# Nanobody side chains at the surface of a glyoxalase-like protein

The target was a glyoxalase-like domain-containing protein from Actinomycetes.

Target sequence: MATRLVQVNMKARNDSALGRFWAEALGWGMDSEGPGVTNLEPVGFTYPDPAAVCIDIIARPEAKTVKNRVHLDLATTSTAHQAELVARLRKLGATLADVGQGDVPWRVMADPEGNEFCLLAPR

Starting nanobody, numbered sequentially rather than by an antibody scheme: EVQLVESGGGLVQAGGSLRLFCAASGFTFDFLITAWLRQAPGKRREWVALIYRDGRISYADSVKDRFTISRDNAKNTVSLQMNSLKPEDTAIYFCARYFTYLHPLWGQGTQVTVSS

Predicted complex (target, then binder):
């Protein structure tokens, strides 16, 4: 029997705001699981799902001061989807990041809490 | 020491061809994203061709069907075949590698000049 990744926990100073951001980025549902805990699940998810993972965002007072050692990469389905998602996420507080990559087809970004992630070019 | 060295640039007439080479030292290209980018005067450095980790190849629209990127893992080189060159292709061409879309490493570039 193999181990499975079932949930990723993220920390945020504002768990509901970061939750709205990631729900939009992933197209997932969002729910409160109590004070300071926001849960994100794919559509049709039932915990513990045998084939999918979910995210909890947990409120913590600490600010991010160093680059994350874990970096999420999100696939997109079209050039239009990528462009629309970048625009929507920037309205929710994301920033485009320049790590010296040049003008490449993927987008390096940071979420409102400063966590780095990428929106990949469509395949 | 980790570095990339581009070569093969030069002056060529419009409609001509040129082949660029990139040699890596201190690492191997295996399973890295590798790319050719270019920078014309006053412009940002823009990608022209990419090889992704899984070997999928992508080209910028402006060079599609004219440029061919390839990687020779035995020689630890990446090359760019440029055909049907236009004056608009005039630029400094850079070889790059990315570790999972991040951590770019650049060479110093090789000049390509296409005269009309």
């Amino acid at each position: 029997m193999a181990t499975r990744l079932v949930q990723v926990n993220m920390k945020a100073r504002n768990d509901s705001a970061l939750g709205r951001f990631w729900a939009e980025a992933l197209g997932w549902g969002m729910d409160s699981e109590g004070p300071g805990v926001t849960n994100l699940e794919p559509v049709g998810f039932t915990y513990p799902d045998p084939a999918a993972v979910c995210i909890d965002i947990i409120a913590r007072p600490e600010a991010k001061t160093v680059k994350n050692r874990v970096h999420l990469d999100l696939a997109t389905t079209s050039t239009a989807h990528q462009a629309e998602l970048v625009a929507r996420l920037r309205k929710l507080g994301a920033t485009l990041a320049d790590v010296g990559q040049g003008d490449v087809p993927w987008r390096v970004m940071a979420d409102p809490e400063g966590n780095e992630f990428c929106l990949l070019a469509p395949r | 020491e980790v570095q990339l060295v581009e070569s093969g640039g030069g002056l060529v007439q419009a409609g001509g061809s040129l082949r660029l080479f990139c040699a890596a030292s201190g690492f191997t290209f295996d399973f890295l994203i590798t790319a050719w980018l270019r920078q014309a005067p006053g412009k940002r450095r823009e990608w022209v061709a990419l090889i992704y980790r899984d070997g999928r190849i992508s080209y910028a629209d402006s060079v599609k069907d004219r440029f061919t990127i390839s990687r020779d893992n035995a020689k630890n080189t990446v090359s760019l075949q440029m055909n049907s060159l236009k004056p608009e292709d005039t630029a400094i061409y850079f070889c790059a590698r990315y570790f999972t879309y991040l951590h770019p490493l650049w060479g110093q570039g090789t000049q390509v000049t296409v005269s009309s």

All structures and outcomes here were computed, and none has been tested experimentally.

## CDR2 and CDR3 around target W106

In round 1, the nanobody variant Y52L/Y98H showed a large predicted loss in affinity. Y98, in CDR3, had hydrogen-bonded to the backbone of target Q101 and rested against target Q101 and W106, while Y52, in CDR2, only grazed the target. The shorter histidine may have been unable to reach that backbone, but the variant could not be placed reliably and neither swap was tested alone.

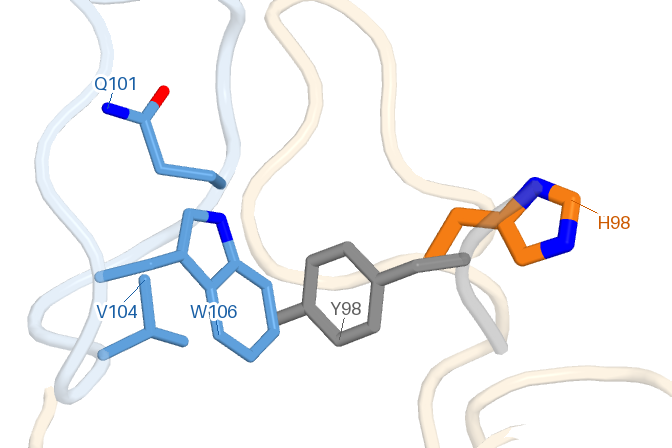
Y98H near target Q101, V104 and W106, overlaid on the earlier pose, with the old side chain gray, the new one orange and target residues blue. Only one of the repeated predictions is pictured each time, with dashes for its possible hydrogen bonds; the discussion ignores those that don't recur across predictions.

Round 2 assessed Y52F/Y101D, which was predicted to bind far less strongly than the best design so far, still the starting nanobody. Y101, in CDR3, had lain against target D73, W106 and L120, with its backbone hydrogen-bonded to target W106. Aspartate removed the ring and would put a negative charge near target D73, a plausible reason why no convincing complex emerged.

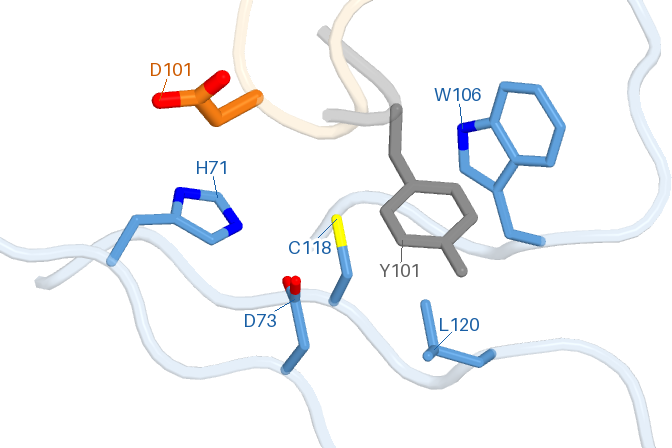
Y101D overlaid on the earlier pose beside target D73, W106 and L120.

The Y98F/L102F variant of round 3 was predicted to bind far worse, with an uncertain position on the target. Phenylalanine at 98 kept the ring but lacked the hydroxyl for bonding to target Q101. At 102 it added bulk where leucine had met target H71 and V108. Either swap could have contributed.

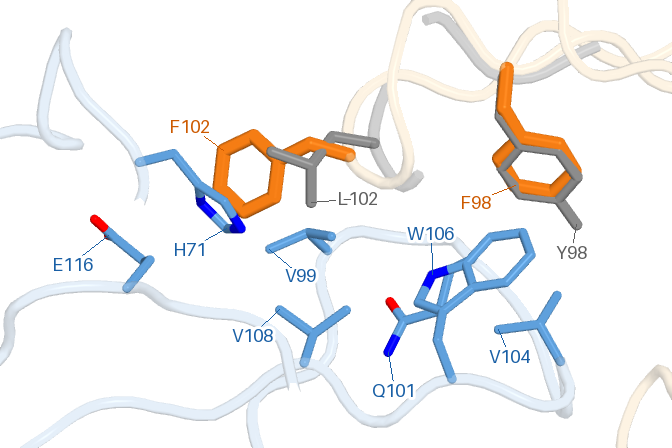
L102F and Y98F with target H71, Q101, W106 and V108.

Round 4 combined L50F, Y52S, D54K and R56G in CDR2, for a large predicted drop in affinity. L50 had contacted target P105 and W106, D54 had formed a salt bridge with target R123, and R56 had lain against that same arginine. Lysine at 54 would turn attraction into repulsion, although no dependable pose was available to separate this from the other swaps.

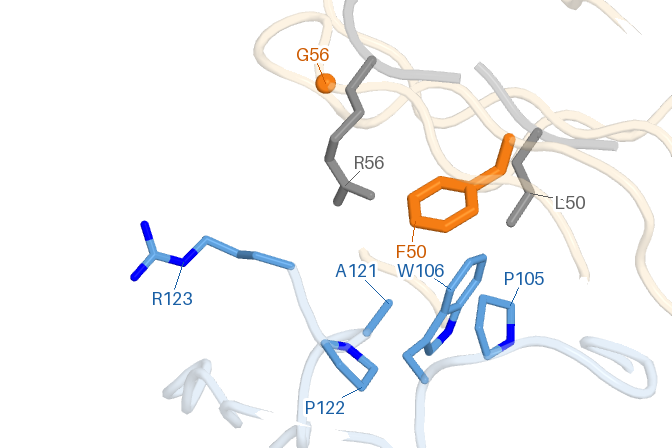
L50F and R56G near target P105, W106 and R123.

Binding of Y98N/L102Y, in round 5, was modelled as far weaker than that of the best design so far, and its placement was again unresolved. Asparagine can form hydrogen bonds, but it has neither tyrosine's reach toward target Q101 nor a ring to lay against target W106. The accompanying enlargement of residue 102 left the cause ambiguous.

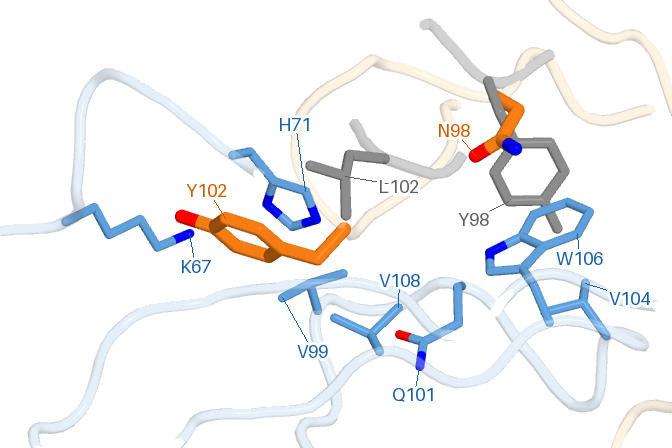
L102Y and Y98N overlaid on the earlier pose near target H71, Q101, W106 and V108.

## The CDR2 edge and the aromatic core

In round 6, Y52F/R56G was predicted to bind the target about as well as the starting nanobody, which was retained. Glycine removed a positive charge next to target R123 but also gave up contact with it, while F52 now leaned against that arginine. These effects may have cancelled. Since both swaps were tolerated here, the losses in rounds 2 and 4 more likely came from the swaps that accompanied them.

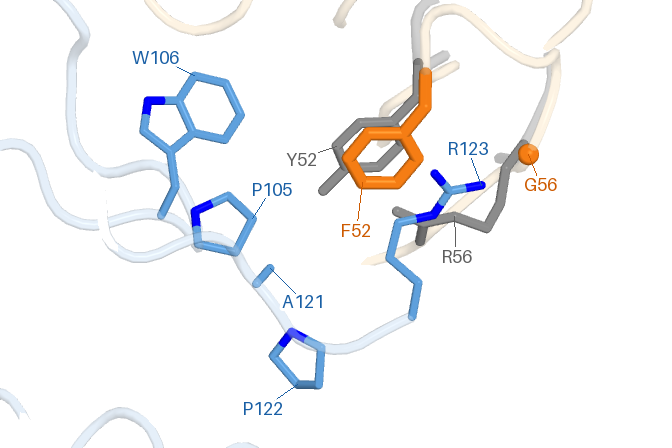
Y52F and R56G beside target P105, W106 and R123.

Variant I33L/L50Y/Y52W/Y101S gave a large computed loss in affinity in round 7. I33, in CDR1, had joined L50 and Y101 around target W106, so much of the surface facing that tryptophan changed at once. Serine would leave a gap, and the larger rings at 50 and 52 might crowd their neighbours. The model found no reliable arrangement in which to check either idea.

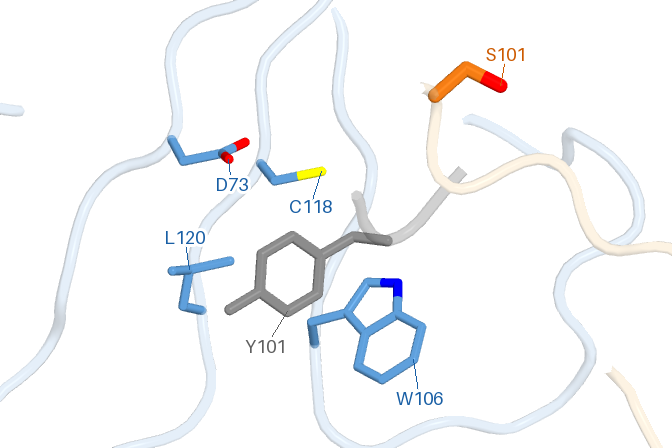
Y101S overlaid on the earlier pose near target D73, W106 and L120.

Round 8 examined L50M/Y98V, whose predicted binding was far weaker than that of the best design so far. Both new side chains were hydrophobic, yet no clear binding mode appeared. Valine could supply neither the hydrogen bond to target Q101 nor a broad face for target W106, and flexible methionine may have fitted target P105 less snugly than leucine.

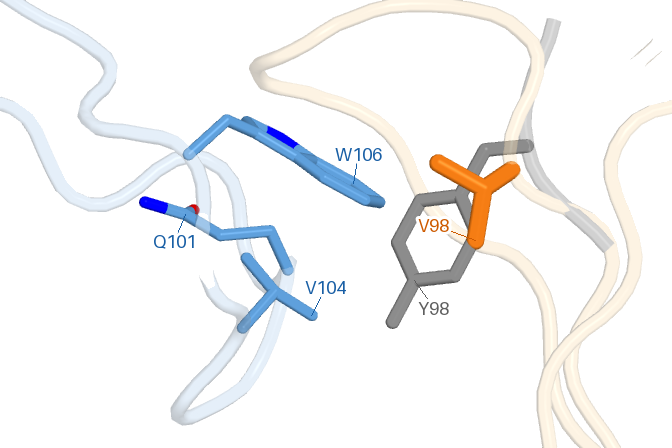
Y98V overlaid on the earlier pose with target Q101, V104 and W106.

The R56N/Y101P variant of round 9 was also expected to bind far worse and could not be positioned with confidence. Because R56 had been dispensable in round 6, suspicion fell on proline. It removed the ring that had met target D73, W106 and L120, and it restricts the backbone at a position that had hydrogen-bonded to the target.

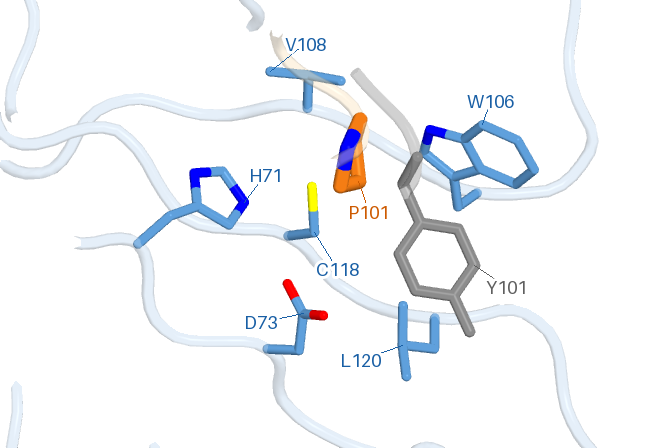
Y101P near target D73, W106, C118 and L120.

## Target R123 and the loop at G100 and Q101

Round 10 introduced R56F and I57L, with a predicted gain in affinity, and this variant became the best design so far. F56 kept the contact with target R123 without the repulsion between arginines, and an aromatic face suits a positively charged guanidinium group. L57, like I57, made no lasting target contact, so F56 was the likelier contributor. The gain came despite the loss of a backbone hydrogen bond between framework R45 and target D103, and of a contact between nanobody W106 and target Q101.

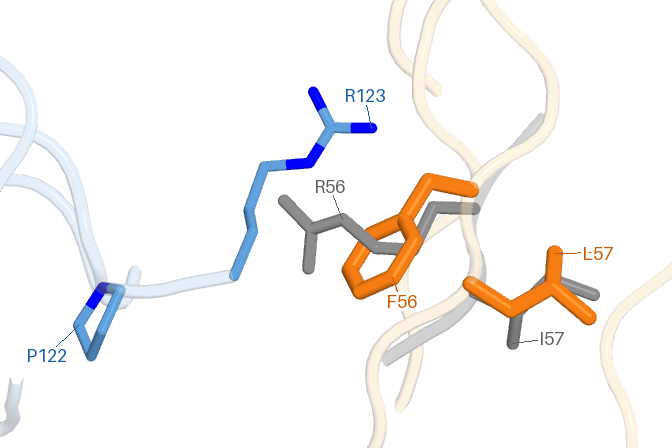
R56F and I57L near target P122 and R123.

With F56H and T100I added in round 11, modelled binding was weaker than for the best design so far. H56 still met target R123, and I100 only brushed target D73, as threonine had. The smaller, more polar histidine ring may be a poorer partner for arginine. The framework contacts lost in round 10 returned but evidently did not compensate.

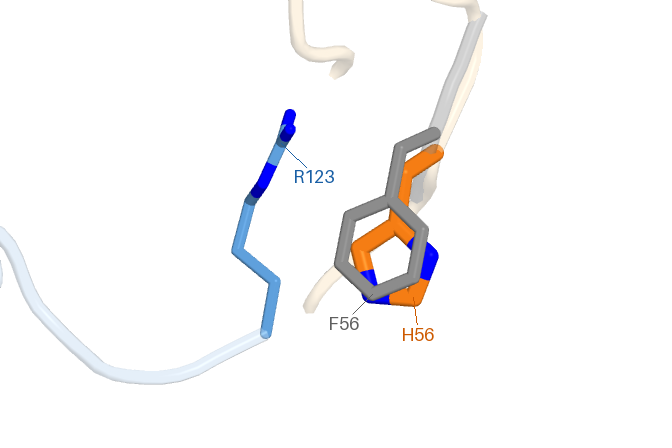
F56H beside target R123.

The R53K/P104V variant of round 12 was predicted to bind better, and both swaps were carried forward. Residue 53 had no persistent target contact before or after, and the new valine touched target G100 and Q101 more lightly than proline had. Elsewhere, R45 regained its backbone bond to target D103, and Y98 added a contact with target V104. Removing proline may have let CDR3 settle differently, but the contacts at the swapped positions did not explain the gain.

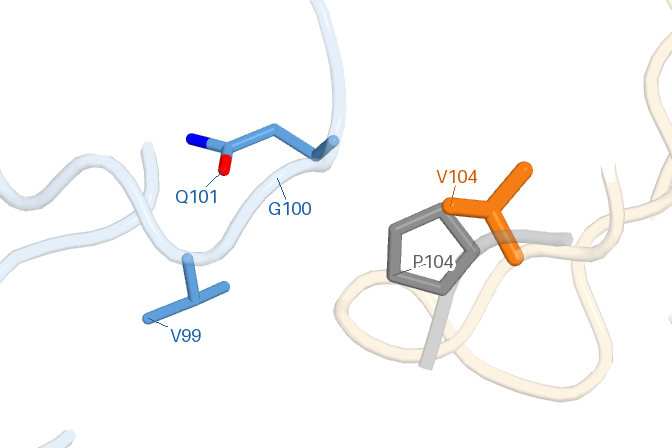
P104V beside target V99, G100 and Q101.

In round 13, F56W/Y98W/Y101F/V104L showed a large predicted loss in affinity and yielded no trustworthy pose. The nanobody side chains facing target R123, Q101 and G100 all grew, while residue 101 lost only its hydroxyl. Tryptophan at 98 probably could not reproduce tyrosine's fit and hydrogen bond, though its effect was not isolated.

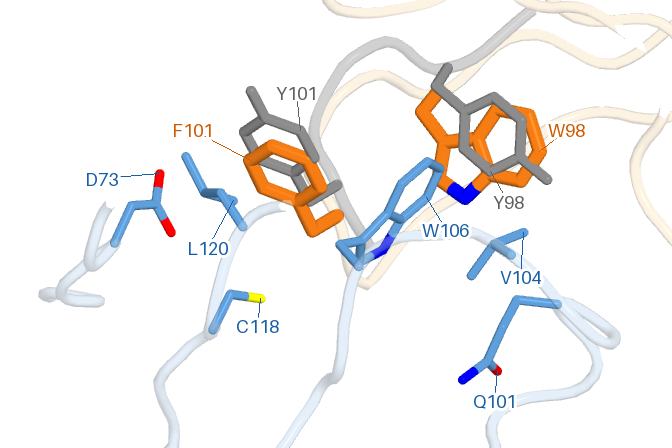
Y101F and Y98W with target D73, Q101, W106 and L120.

## CDR3 near target H71 and V108, with CDR1 and CDR2

Round 14 assessed F56Q/L102M, which was computed to bind less strongly than the best design so far. Q56 stayed against target R123 and added a hydrogen bond to it. M102 met target H71, V99 and V108, as leucine had in the parent design, and L50 picked up contact with target W106. The contacts therefore did not account for the loss, although an exposed hydrogen bond may be worth less here than an aromatic face.

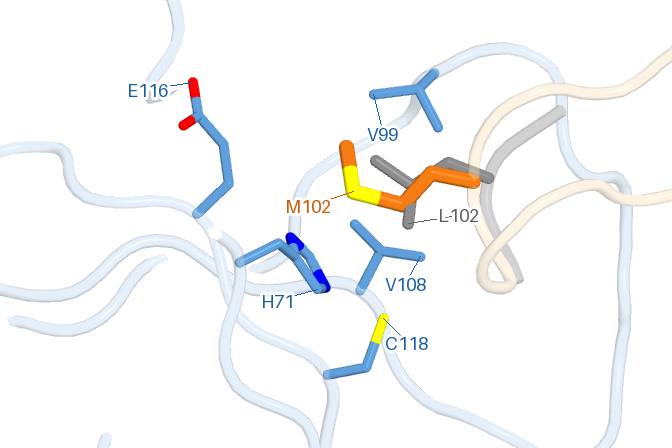
L102M near target H71, V99 and V108.

The I33Y/Y101V variant of round 15 was predicted to bind far worse, with no well-defined placement. Both positions had bordered target W106. Tyrosine at 33 may have crowded it, while valine at 101 was probably too short to span target D73, W106 and L120.

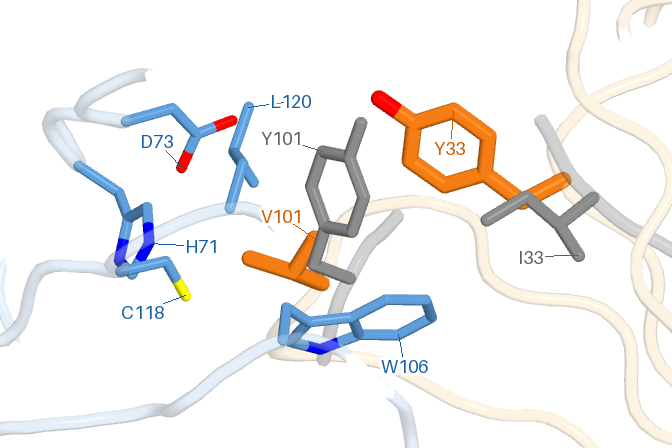
Y101V and I33Y around target D73, W106 and L120.

Variant D54A/F56E/L102V/V104A produced a large predicted fall in affinity in round 16. A54 lost the salt bridge to target R123, and E56 scarcely reached that arginine despite its complementary charge. V102 kept target V99 and V108 but lost H71, and A104 only skimmed target G100. Although L50 gained contact with target W106, giving up both the salt bridge and the ring at target R123 was probably costly.

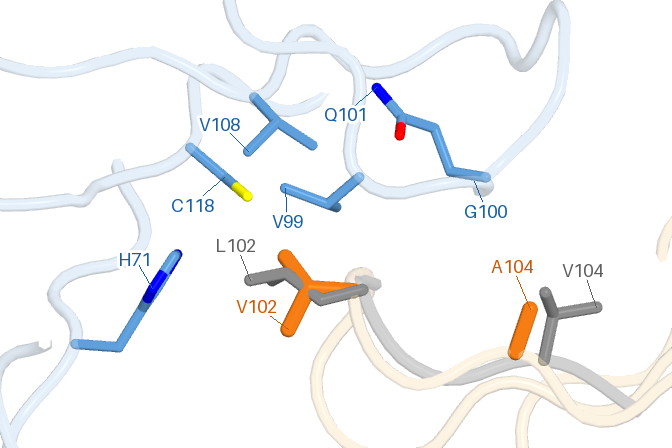
L102V and V104A near target H71, V99, G100 and V108.

Round 17 tested T34M/F99L/L102A/H103D, which was predicted to bind more strongly than the best design so far and replaced it. Nanobody positions 34, 99 and 103 made no sustained target contact in either design, and A102 retained only target V108. Y101 now also reached target C118 and L50 met target W106, while the salt bridge from framework R44 to target D103 disappeared. A smaller residue at 102 may have let Y101 sit closer, but indirect effects of the other swaps were also possible.

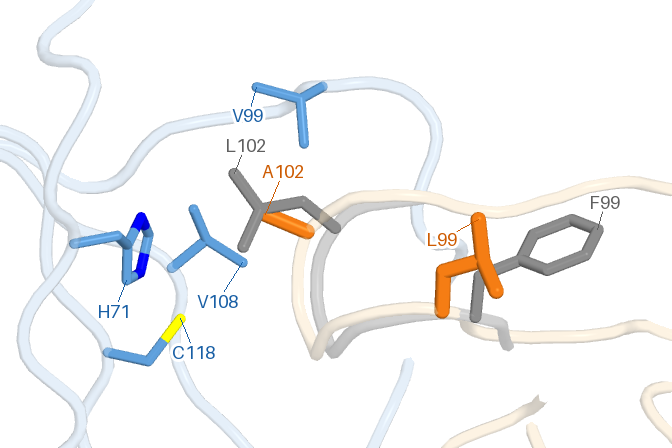
L102A and F99L near target H71, V99, V108 and C118.

In round 18, Y52S/F56L/Y101F/A102Y was predicted to bind the target worse. S52 lost the contact that Y52 had by then made with target R123, while L56 still touched it. F101 preserved the backbone hydrogen bond and the contacts with target D73, W106 and L120, but not C118. Y102 reached target H71 as well as V108, and L50 lost target W106. The complex remained defined with F101 and Y102, which suggested that the Y98 swaps had mattered more in rounds 5 and 13.

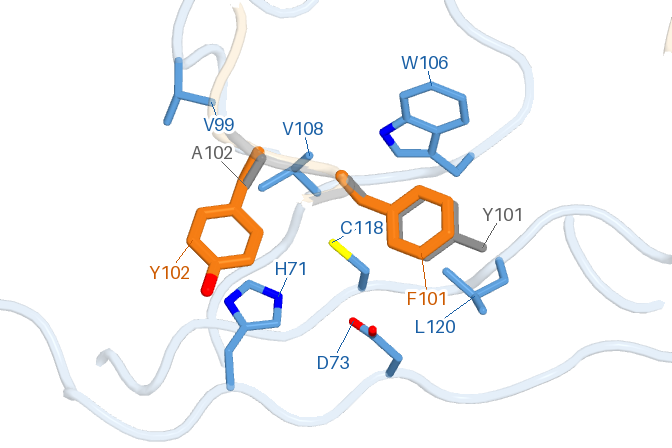
Y101F and A102Y with target H71, D73, W106, V108, C118 and L120.

## The assembled interface

The best design overall came from round 17 and carried T34M, R53K, R56F, I57L, F99L, L102A, H103D and P104V. It was predicted to bind far better than the starting nanobody, and its interface was modelled with confidence.

Final nanobody: EVQLVESGGGLVQAGGSLRLFCAASGFTFDFLIMAWLRQAPGKRREWVALIYKDGFLSYADSVKDRFTISRDNAKNTVSLQMNSLKPEDTAIYFCARYLTYADVLWGQGTQVTVSS

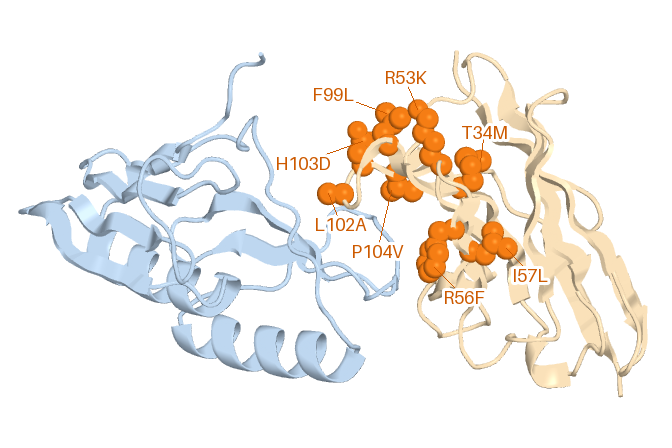
The whole final complex, with the target pale blue, the nanobody pale orange and side chains that differ from the start as orange spheres.

## What the target wants from a binder

The predictions favored enclosing target W106 with aliphatic side chains at nanobody positions 33 and 50 and tyrosines at 98 and 101. Y98 also bonded to the backbone of target Q101, and Y101 extended to target D73, C118 and L120. Every variant that altered I33, L50 or Y98, or removed the ring at 101, was predicted to bind far worse, although all carried other swaps too.

At target R123, the predictions favored an acidic D54 together with aromatic Y52 and F56. Variants with histidine, glutamine, glutamate or leucine in place of F56 all had weaker predicted binding. Small side chains sufficed in the best design at 102, beside target V108, and at 104, where valine replaced proline. The framework completed the interface: R45 and W47 bonded to the backbone of target D103, W47 covered target V104 and P105, and nanobody W106 bonded to the backbone of target G100.

The models argued against positive charge facing target R123, negative charge at nanobody position 101, and reshaping the side chains around target W106. Extra contacts or hydrogen bonds alone were no guarantee of stronger predicted binding.